Nanobody substitutions against a peptidoglycan binding-like domain

Target, a peptidoglycan binding-like domain-containing protein from a Gammaproteobacteria bacterium: MLNGLLVSLMPDRLRAESPRVQITDGERQTALRRETIRRVQSRLQQRGLYGGAIDGRYTEATRSALIAFQSDLDFETTGFPDQTTLWRLLRN

Starting nanobody: EVQLVESGGGLVQAGGSLRLSCVASGIIISDDVMAWYRQPPGNERDWVATIYKGNTYYADSVKGRFTVSRDNAKNTLYLQMNSLEPEDTATYYCWDGEYNIWGQGTLVTVSS

The predicted pose of the binder on its target:
Amino acid sequence: MLNGLLVSLMPDRLRAESPRVQITDGERQTALRRETIRRVQSRLQQRGLYGGAIDGRYTEATRSALIAFQSDLDFETTGFPDQTTLWRLLRN
Amino acid sequence: EVQLVESGGGLVQAGGSLRLSCVASGIIISDDVMAWYRQPPGNERDWVATIYKGNTYYADSVKGRFTVSRDNAKNTLYLQMNSLEPEDTATYYCWDGEYNIWGQGTLVTVSS
Repeated sequence: MLNGLLVSLMPDRLRAESPRVQITDGERQTALRRETIRRVQSRLQQRGLYGGAIDGRYTEATRSALIAFQSDLDFETTGFPDQTTLWRLLRN
Repeated sequence: EVQLVESGGGLVQAGGSLRLSCVASGIIISDDVMAWYRQPPGNERDWVATIYKGNTYYADSVKGRFTVSRDNAKNTLYLQMNSLEPEDTATYYCWDGEYNIWGQGTLVTVSS
């Protein structure tokens, strides 16, 4: 009961599902929620790699910042948000 | 005080060239992610180019025409702009990612 009451007090934006964004790298594609892309952008900014808006748009700026992050990890610098890259960026 | 100061903007005819400078004071920029952004009149700020370590990255609209570089001895970031087009008209901003600071901008106007 208390957990249900606490959930009902949350702002609508926390309860609403963010739209998915299609991201392509040649033959690869994935769909991420806009909220997930905002987390990616925020984490890239915290690392000093991204100066653009935290808006959930997977732009050239966001892709370039992800390339720089992948380069720091000696990953293939694709700028594609693969599962390994996301796990390394979004973990605590 | 930590500060980025852009210079080198001005009026240029289409097809011309300009070199923008961004001088940093109060910080050392040599290892920082540094970038150029631009804001066309009445539009949002767009990413132009980034330099980080030994790598440079460019927006598709400027590839082959613009070159970002850094002179660590002068603590200065550069943007060499060649083959300028009217679409390149904007205020150009320097950004340091380590400190998340911006310069005040320098206006580039490209006339046809």

The site comprised target Gln45, a loop from Gly48 to Gly52, Arg57, and a helical stretch from Glu60 to Asp72. The nanobody, numbered sequentially, initially set Tyr37 and Trp95 against the loop and Trp47 against the helix, while its Glu44 and Lys53 formed salt bridges with target Arg57 and Asp72. All structures and binding outcomes here were computed, and none was measured. Each round modified the incumbent, the best design up to that point.

Round 1 tested Y52N+E98S. Binder Tyr52 had rested on target Leu49, Ala68 and Asp72, hydrogen-bonding to the last, and Glu98 had grazed target Gly48. The variant scored a predicted gain in affinity and became the incumbent. Asn52 kept the hydrogen bond and Ser98 still skimmed Gly48, while binder Asn100 reached target Gln45 and Val33 left Gly48. A compact donor apparently sufficed for Asp72, though neither substitution could be credited alone.

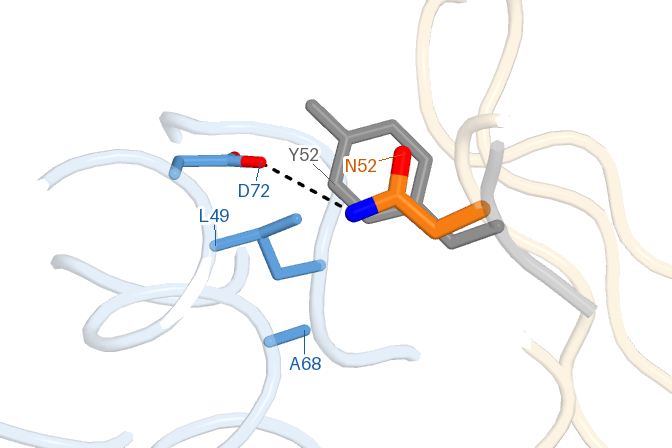
Y52N, with the old side chain gray, the new one orange, and target Leu49, Ala68 and Asp72 blue. Dashes in these pictures mark polar contacts in a single prediction; the text follows the consensus of the predictions, so the two can differ.

Round 2 tried K53A+A59V+S98L. Binder Lys53 had paired with target Asp72, while Ala59 and Ser98 had brushed target Glu60 and Gly48. The variant was expected to bind far less tightly than the incumbent. Val59 leaned on Glu60, but Ala53 and Leu98 made no lasting contact, and binder Asn100 left target Gln45. Removing the charge partner of Asp72 was a plausible cause.

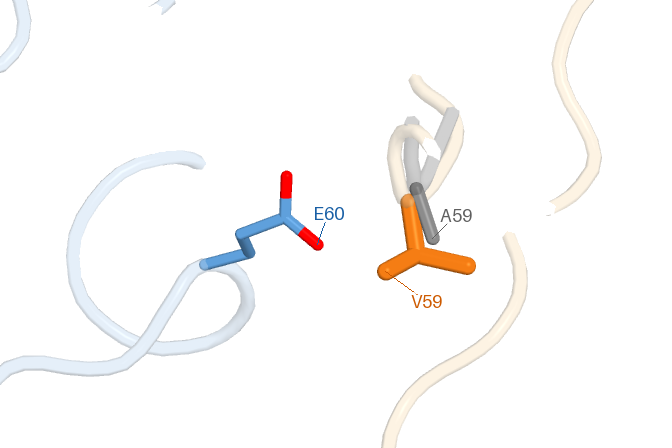
A59V beside target Glu60.

Round 3 introduced I29F+M34N at binder positions with no persistent target contact. The computed call was neutral, and the incumbent stayed. Neither new residue engaged the target, which probably explained the indifference.

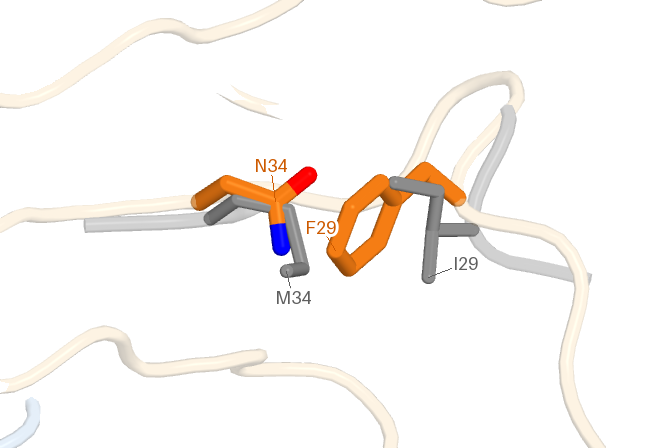
I29F and M34N, with no target residue near enough to draw.

Round 4 combined V33A+N55H+Y57N. Binder Val33 had lain against target Leu49 and Tyr57 against target Ile67, while Asn55 had grazed target Ser71. Predicted binding was stronger, and all three were carried forward. Ala33 only brushed Gly48 and Leu49, His55 stayed marginal at Ser71, and Asn57 hydrogen-bonded to target Ser64. The new bond or reduced bulk beside the loop may have helped.

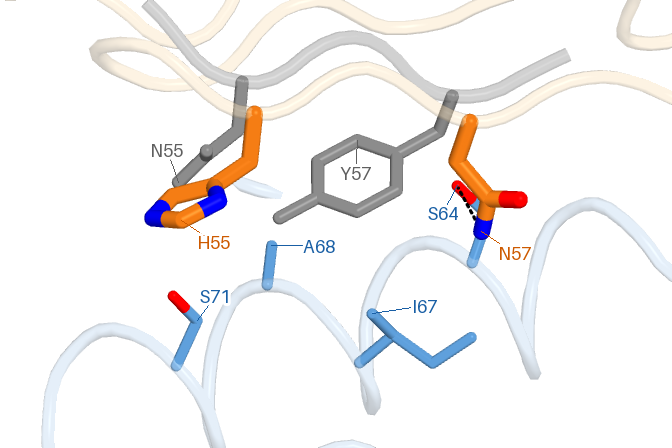
Y57N and N55H near target Ser64, Ile67, Ala68 and Ser71.

Round 5 made A33L+N57Q+A59N. Binder Ala33 had skimmed target Gly48 and Leu49, Asn57 had bonded to target Ser64, and Ala59 had grazed target Glu60. The prediction was a large loss in affinity. No reliable binding arrangement emerged, so contacts could not explain it, although every substitution added bulk near the target.

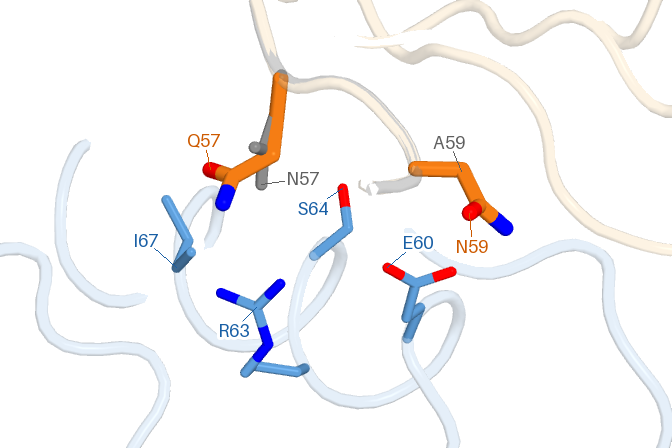
N57Q and A59N overlaid on the incumbent's pose, near target Glu60, Arg63, Ser64 and Ile67.

Round 6 examined A33L+H55V+S98I. The original binder residues had made only glancing contacts: Ala33 with target Gly48 and Leu49, His55 with Ser71, and Ser98 with Gly48. The variant was predicted to bind much more weakly. Leu33 settled on Leu49, Ile98 brushed Gly48, and Val55 had no stable partner. Binder Asn52 and Lys53 lost their bonds to target Asp72, Asn57 lost its bond to target Ser64, and binder Glu44 approached the like-charged target Asp55. Bulk beside the loop may have shifted the nanobody, trading polar bonds for a little hydrophobic contact.

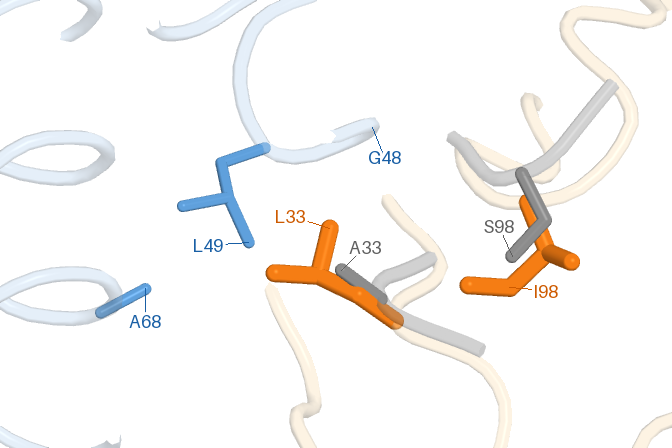
A33L and S98I near target Gly48, Leu49 and Ala68.

Round 7 evaluated W95L+G97N+N100E in CDR3. Binder Trp95 had covered target Leu49, Tyr50 and Gly51, Gly97 had grazed target Gly48, and Asn100 had rested on target Gln45. The computed call was strongly unfavorable. The complex could not be placed with confidence. Leucine probably could not replace the broad indole face, though the other substitutions may have contributed.

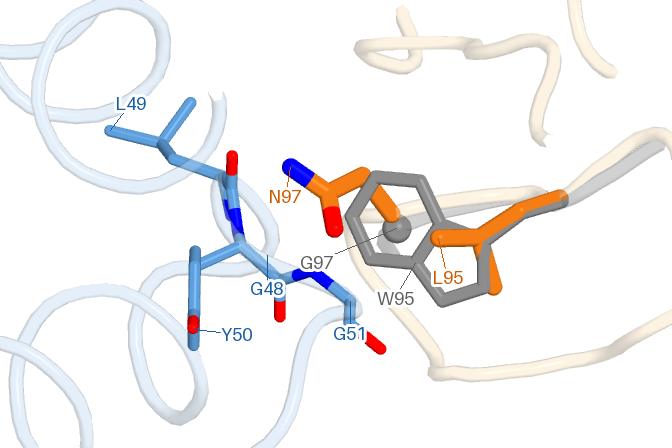
W95L and G97N overlaid on the incumbent's pose, beside target Gly48 to Gly51.

Round 8 paired G97F+N100K, replacing the binder glycine near target Gly48 and the asparagine against target Gln45. Modelled binding was far weaker, with no dependable pose. Since Trp95 was intact, changes at these positions were enough to do harm. CDR3 may have needed glycine's small size or backbone freedom.

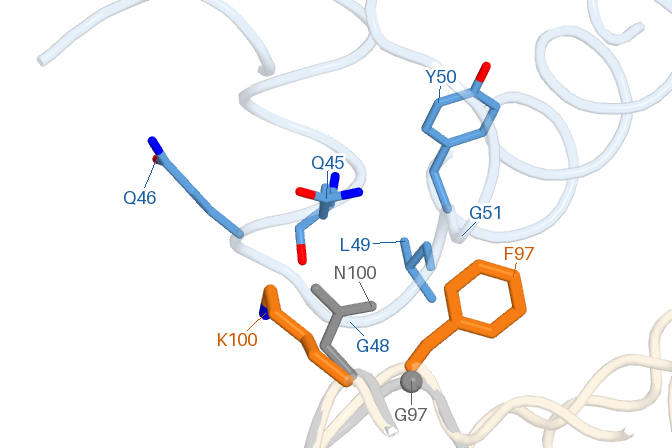
G97F and N100K overlaid on the incumbent's pose, near target Gln45, Gln46 and Gly48 to Gly51.

Round 9 tested N52Y+G97S+N100Q. Binder Asn52 had touched target Ala68 and bonded to Asp72, with Gly97 near target Gly48 and Asn100 on Gln45. The variant scored a steep predicted loss in affinity, and its placement was uncertain. Tyr52 had been accommodated in the starting design, so suspicion fell more on the CDR3 changes, modest as they were.

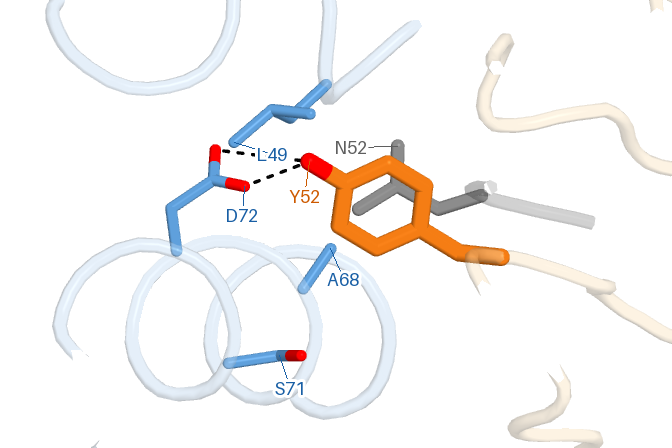
N52Y near target Leu49, Ala68, Ser71 and Asp72.

Round 10 tried A33H+A59P+S98F. Binder Ala33 and Ser98 had lightly met the target loop around Gly48, and Ala59 had brushed target Glu60. The variant was expected to bind far less tightly. His33 lay on target Leu49 and hydrogen-bonded to its backbone, and Pro59 pressed on Glu60, but Phe98 found no steady partner and binder Asn100 left target Gln45. That contact had also vanished with Leu98, though not with Ile98, and the contacts did not account for so large a drop.

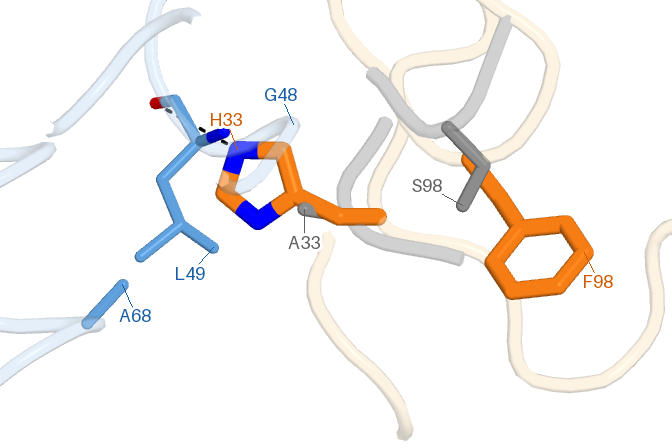
A33H and S98F near target Gly48, Leu49 and Ala68.

Round 11 made A33G+G97S. Both original binder residues had skimmed target Gly48, and Ala33 also Leu49. The computed call was strongly unfavorable, and no trustworthy pose resulted. Gly97 had again been replaced, this time with Asn100 intact, which strengthened the case for glycine, although losing the Ala33 methyl could also have mattered.

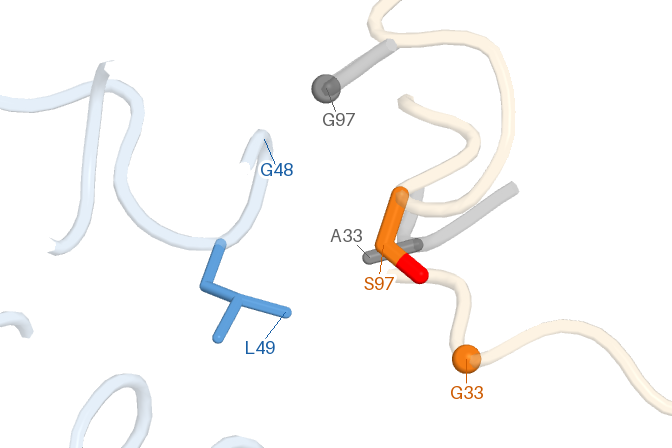
G97S and A33G beside target Gly48 and Leu49.

Round 12 combined N52P+H55Y+N57G. Binder Asn52 had engaged target Ala68 and Asp72, His55 had grazed target Ser71, and Asn57 had bonded to target Ser64. Predicted binding was weaker than the incumbent's. Tyr55 reached target Ile67, but Pro52 and Gly57 merely brushed Ala68 and Ser64, and binder Lys53 lost its salt bridge. Neither proline nor glycine has a side-chain donor, and the new packing apparently did not repay the lost polar bonds.

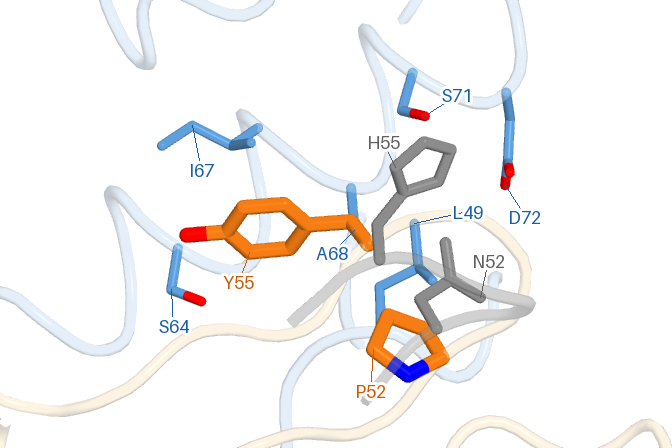
H55Y and N52P near target Leu49, Ser64, Ile67, Ala68, Ser71 and Asp72.

Round 13 introduced N57H+A59I+N100D. Binder Asn57 had bonded to target Ser64, Ala59 had grazed target Glu60, and Asn100 had lain against target Gln45. The prediction was a large loss in affinity. With no credible pose the cause stayed open, though every earlier variant altering position 59 or 100 had also fared badly.

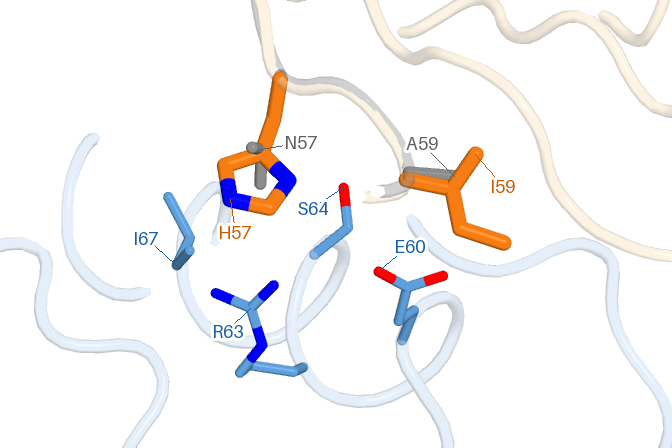
N57H and A59I overlaid on the incumbent's pose, near target Glu60, Arg63, Ser64 and Ile67.

Round 14 examined D31S+N57Y. Binder Asp31 had made no lasting contact, and Asn57 had hydrogen-bonded to target Ser64. The variant was expected to bind more tightly and became the incumbent. Ser31 remained off the interface, the restored Tyr57 covered target Ile67 and Ala68, and binder Lys53 drew against target Asp72. An aromatic ring on this hydrophobic patch probably outweighed the Ser64 bond, suggesting that round 4 had owed its gain to its other substitutions. An indirect effect of Ser31 was not excluded.

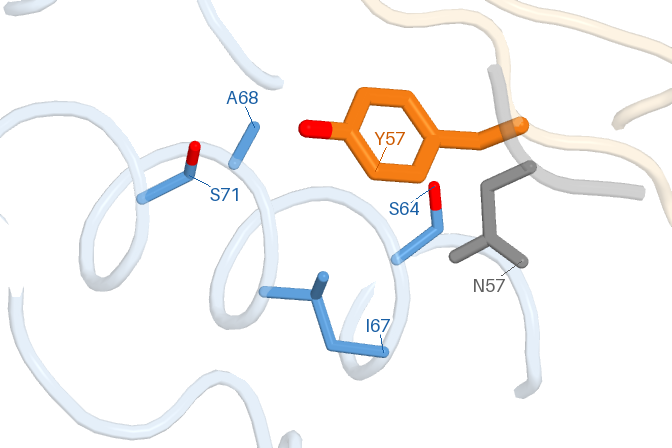
N57Y near target Ser64, Ile67, Ala68 and Ser71.

Round 15 evaluated A33L+N100H. Binder Ala33 had brushed target Gly48 and Leu49, and Asn100 had rested on target Gln45. The computed call was strongly unfavorable. Leu33 met Leu49 and His100 kept Gln45, while binder Lys53 loosened against target Asp72. These small changes did not explain the drop, but as in round 6, Leu33 coincided with poorer contact at Asp72.

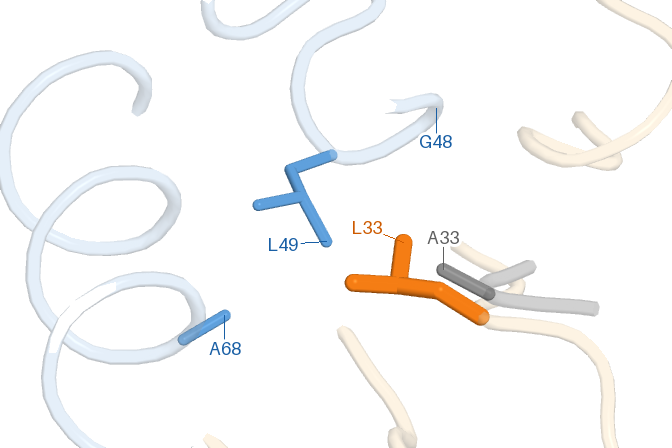
A33L near target Gly48, Leu49 and Ala68.

Round 16 tested N52G+H55S+Y57F. Binder Asn52 had bonded to target Asp72, His55 had grazed target Ser71, and Tyr57 had covered target Ile67 and Ala68. Modelled binding was weaker. Phe57 and Ser55 preserved their predecessors' contacts and binder Trp95 gained target Gly48, but Gly52 had no stable partner and binder Lys53 let go of Asp72. As with Pro52, removing the donor may have undermined the neighboring salt bridge.

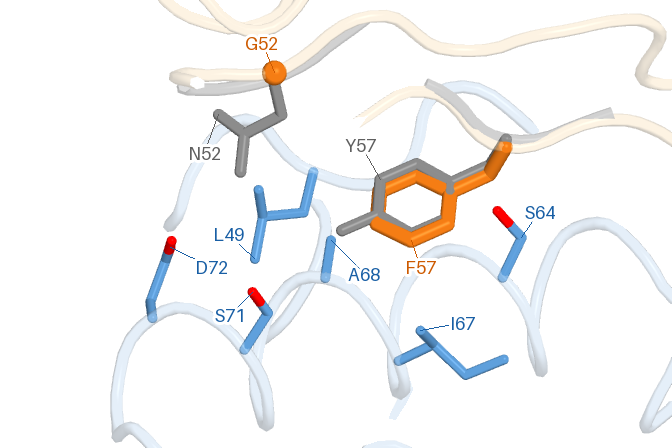
Y57F and N52G near target Leu49, Ser64, Ile67, Ala68, Ser71 and Asp72.

The best design overall came from round 14 and carried D31S+V33A+Y52N+N55H+E98S relative to the start. It was predicted to bind far better than the starting nanobody, with a confidently modelled interface.

Its sequence: EVQLVESGGGLVQAGGSLRLSCVASGIIISSDAMAWYRQPPGNERDWVATINKGHTYYADSVKGRFTVSRDNAKNTLYLQMNSLEPEDTATYYCWDGSYNIWGQGTLVTVSS

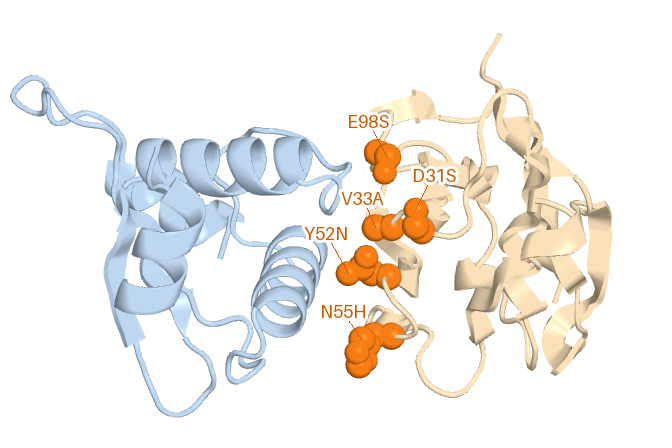
The final complex, with the target pale blue, the binder pale orange, and side chains that differ from the start as orange spheres.

The predictions favored broad aromatic side chains against the target's glycine-rich loop: binder Trp95 over Leu49 to Gly51, Trp102 on Gly51, and Tyr37 hydrogen-bonding to the Gly51 and Gly52 backbone. Along the target helix, they favored a ring at binder position 57 over Ile67 and Ala68, and a compact donor at 52 beside a positive Lys53, both serving Asp72. Binder Trp47 on the helix, Glu44 paired with target Arg57, and the backbone bond from binder Asp60 to target Glu60 also carried the interface, the last despite like charges, but these residues were never varied.

The better-ranked designs kept Asn100 against target Gln45, Gly97 in CDR3, and small residues at binder positions 33, 59 and 98. The predictions disfavored leucine, histidine or glycine at 33, replacing Ala59, large hydrophobes at 98, any replacement of Gly97 or Asn100, and losing the bonds to target Asp72, even where new contacts appeared. Because substitutions always came in groups, these preferences remained inferences from recurring patterns.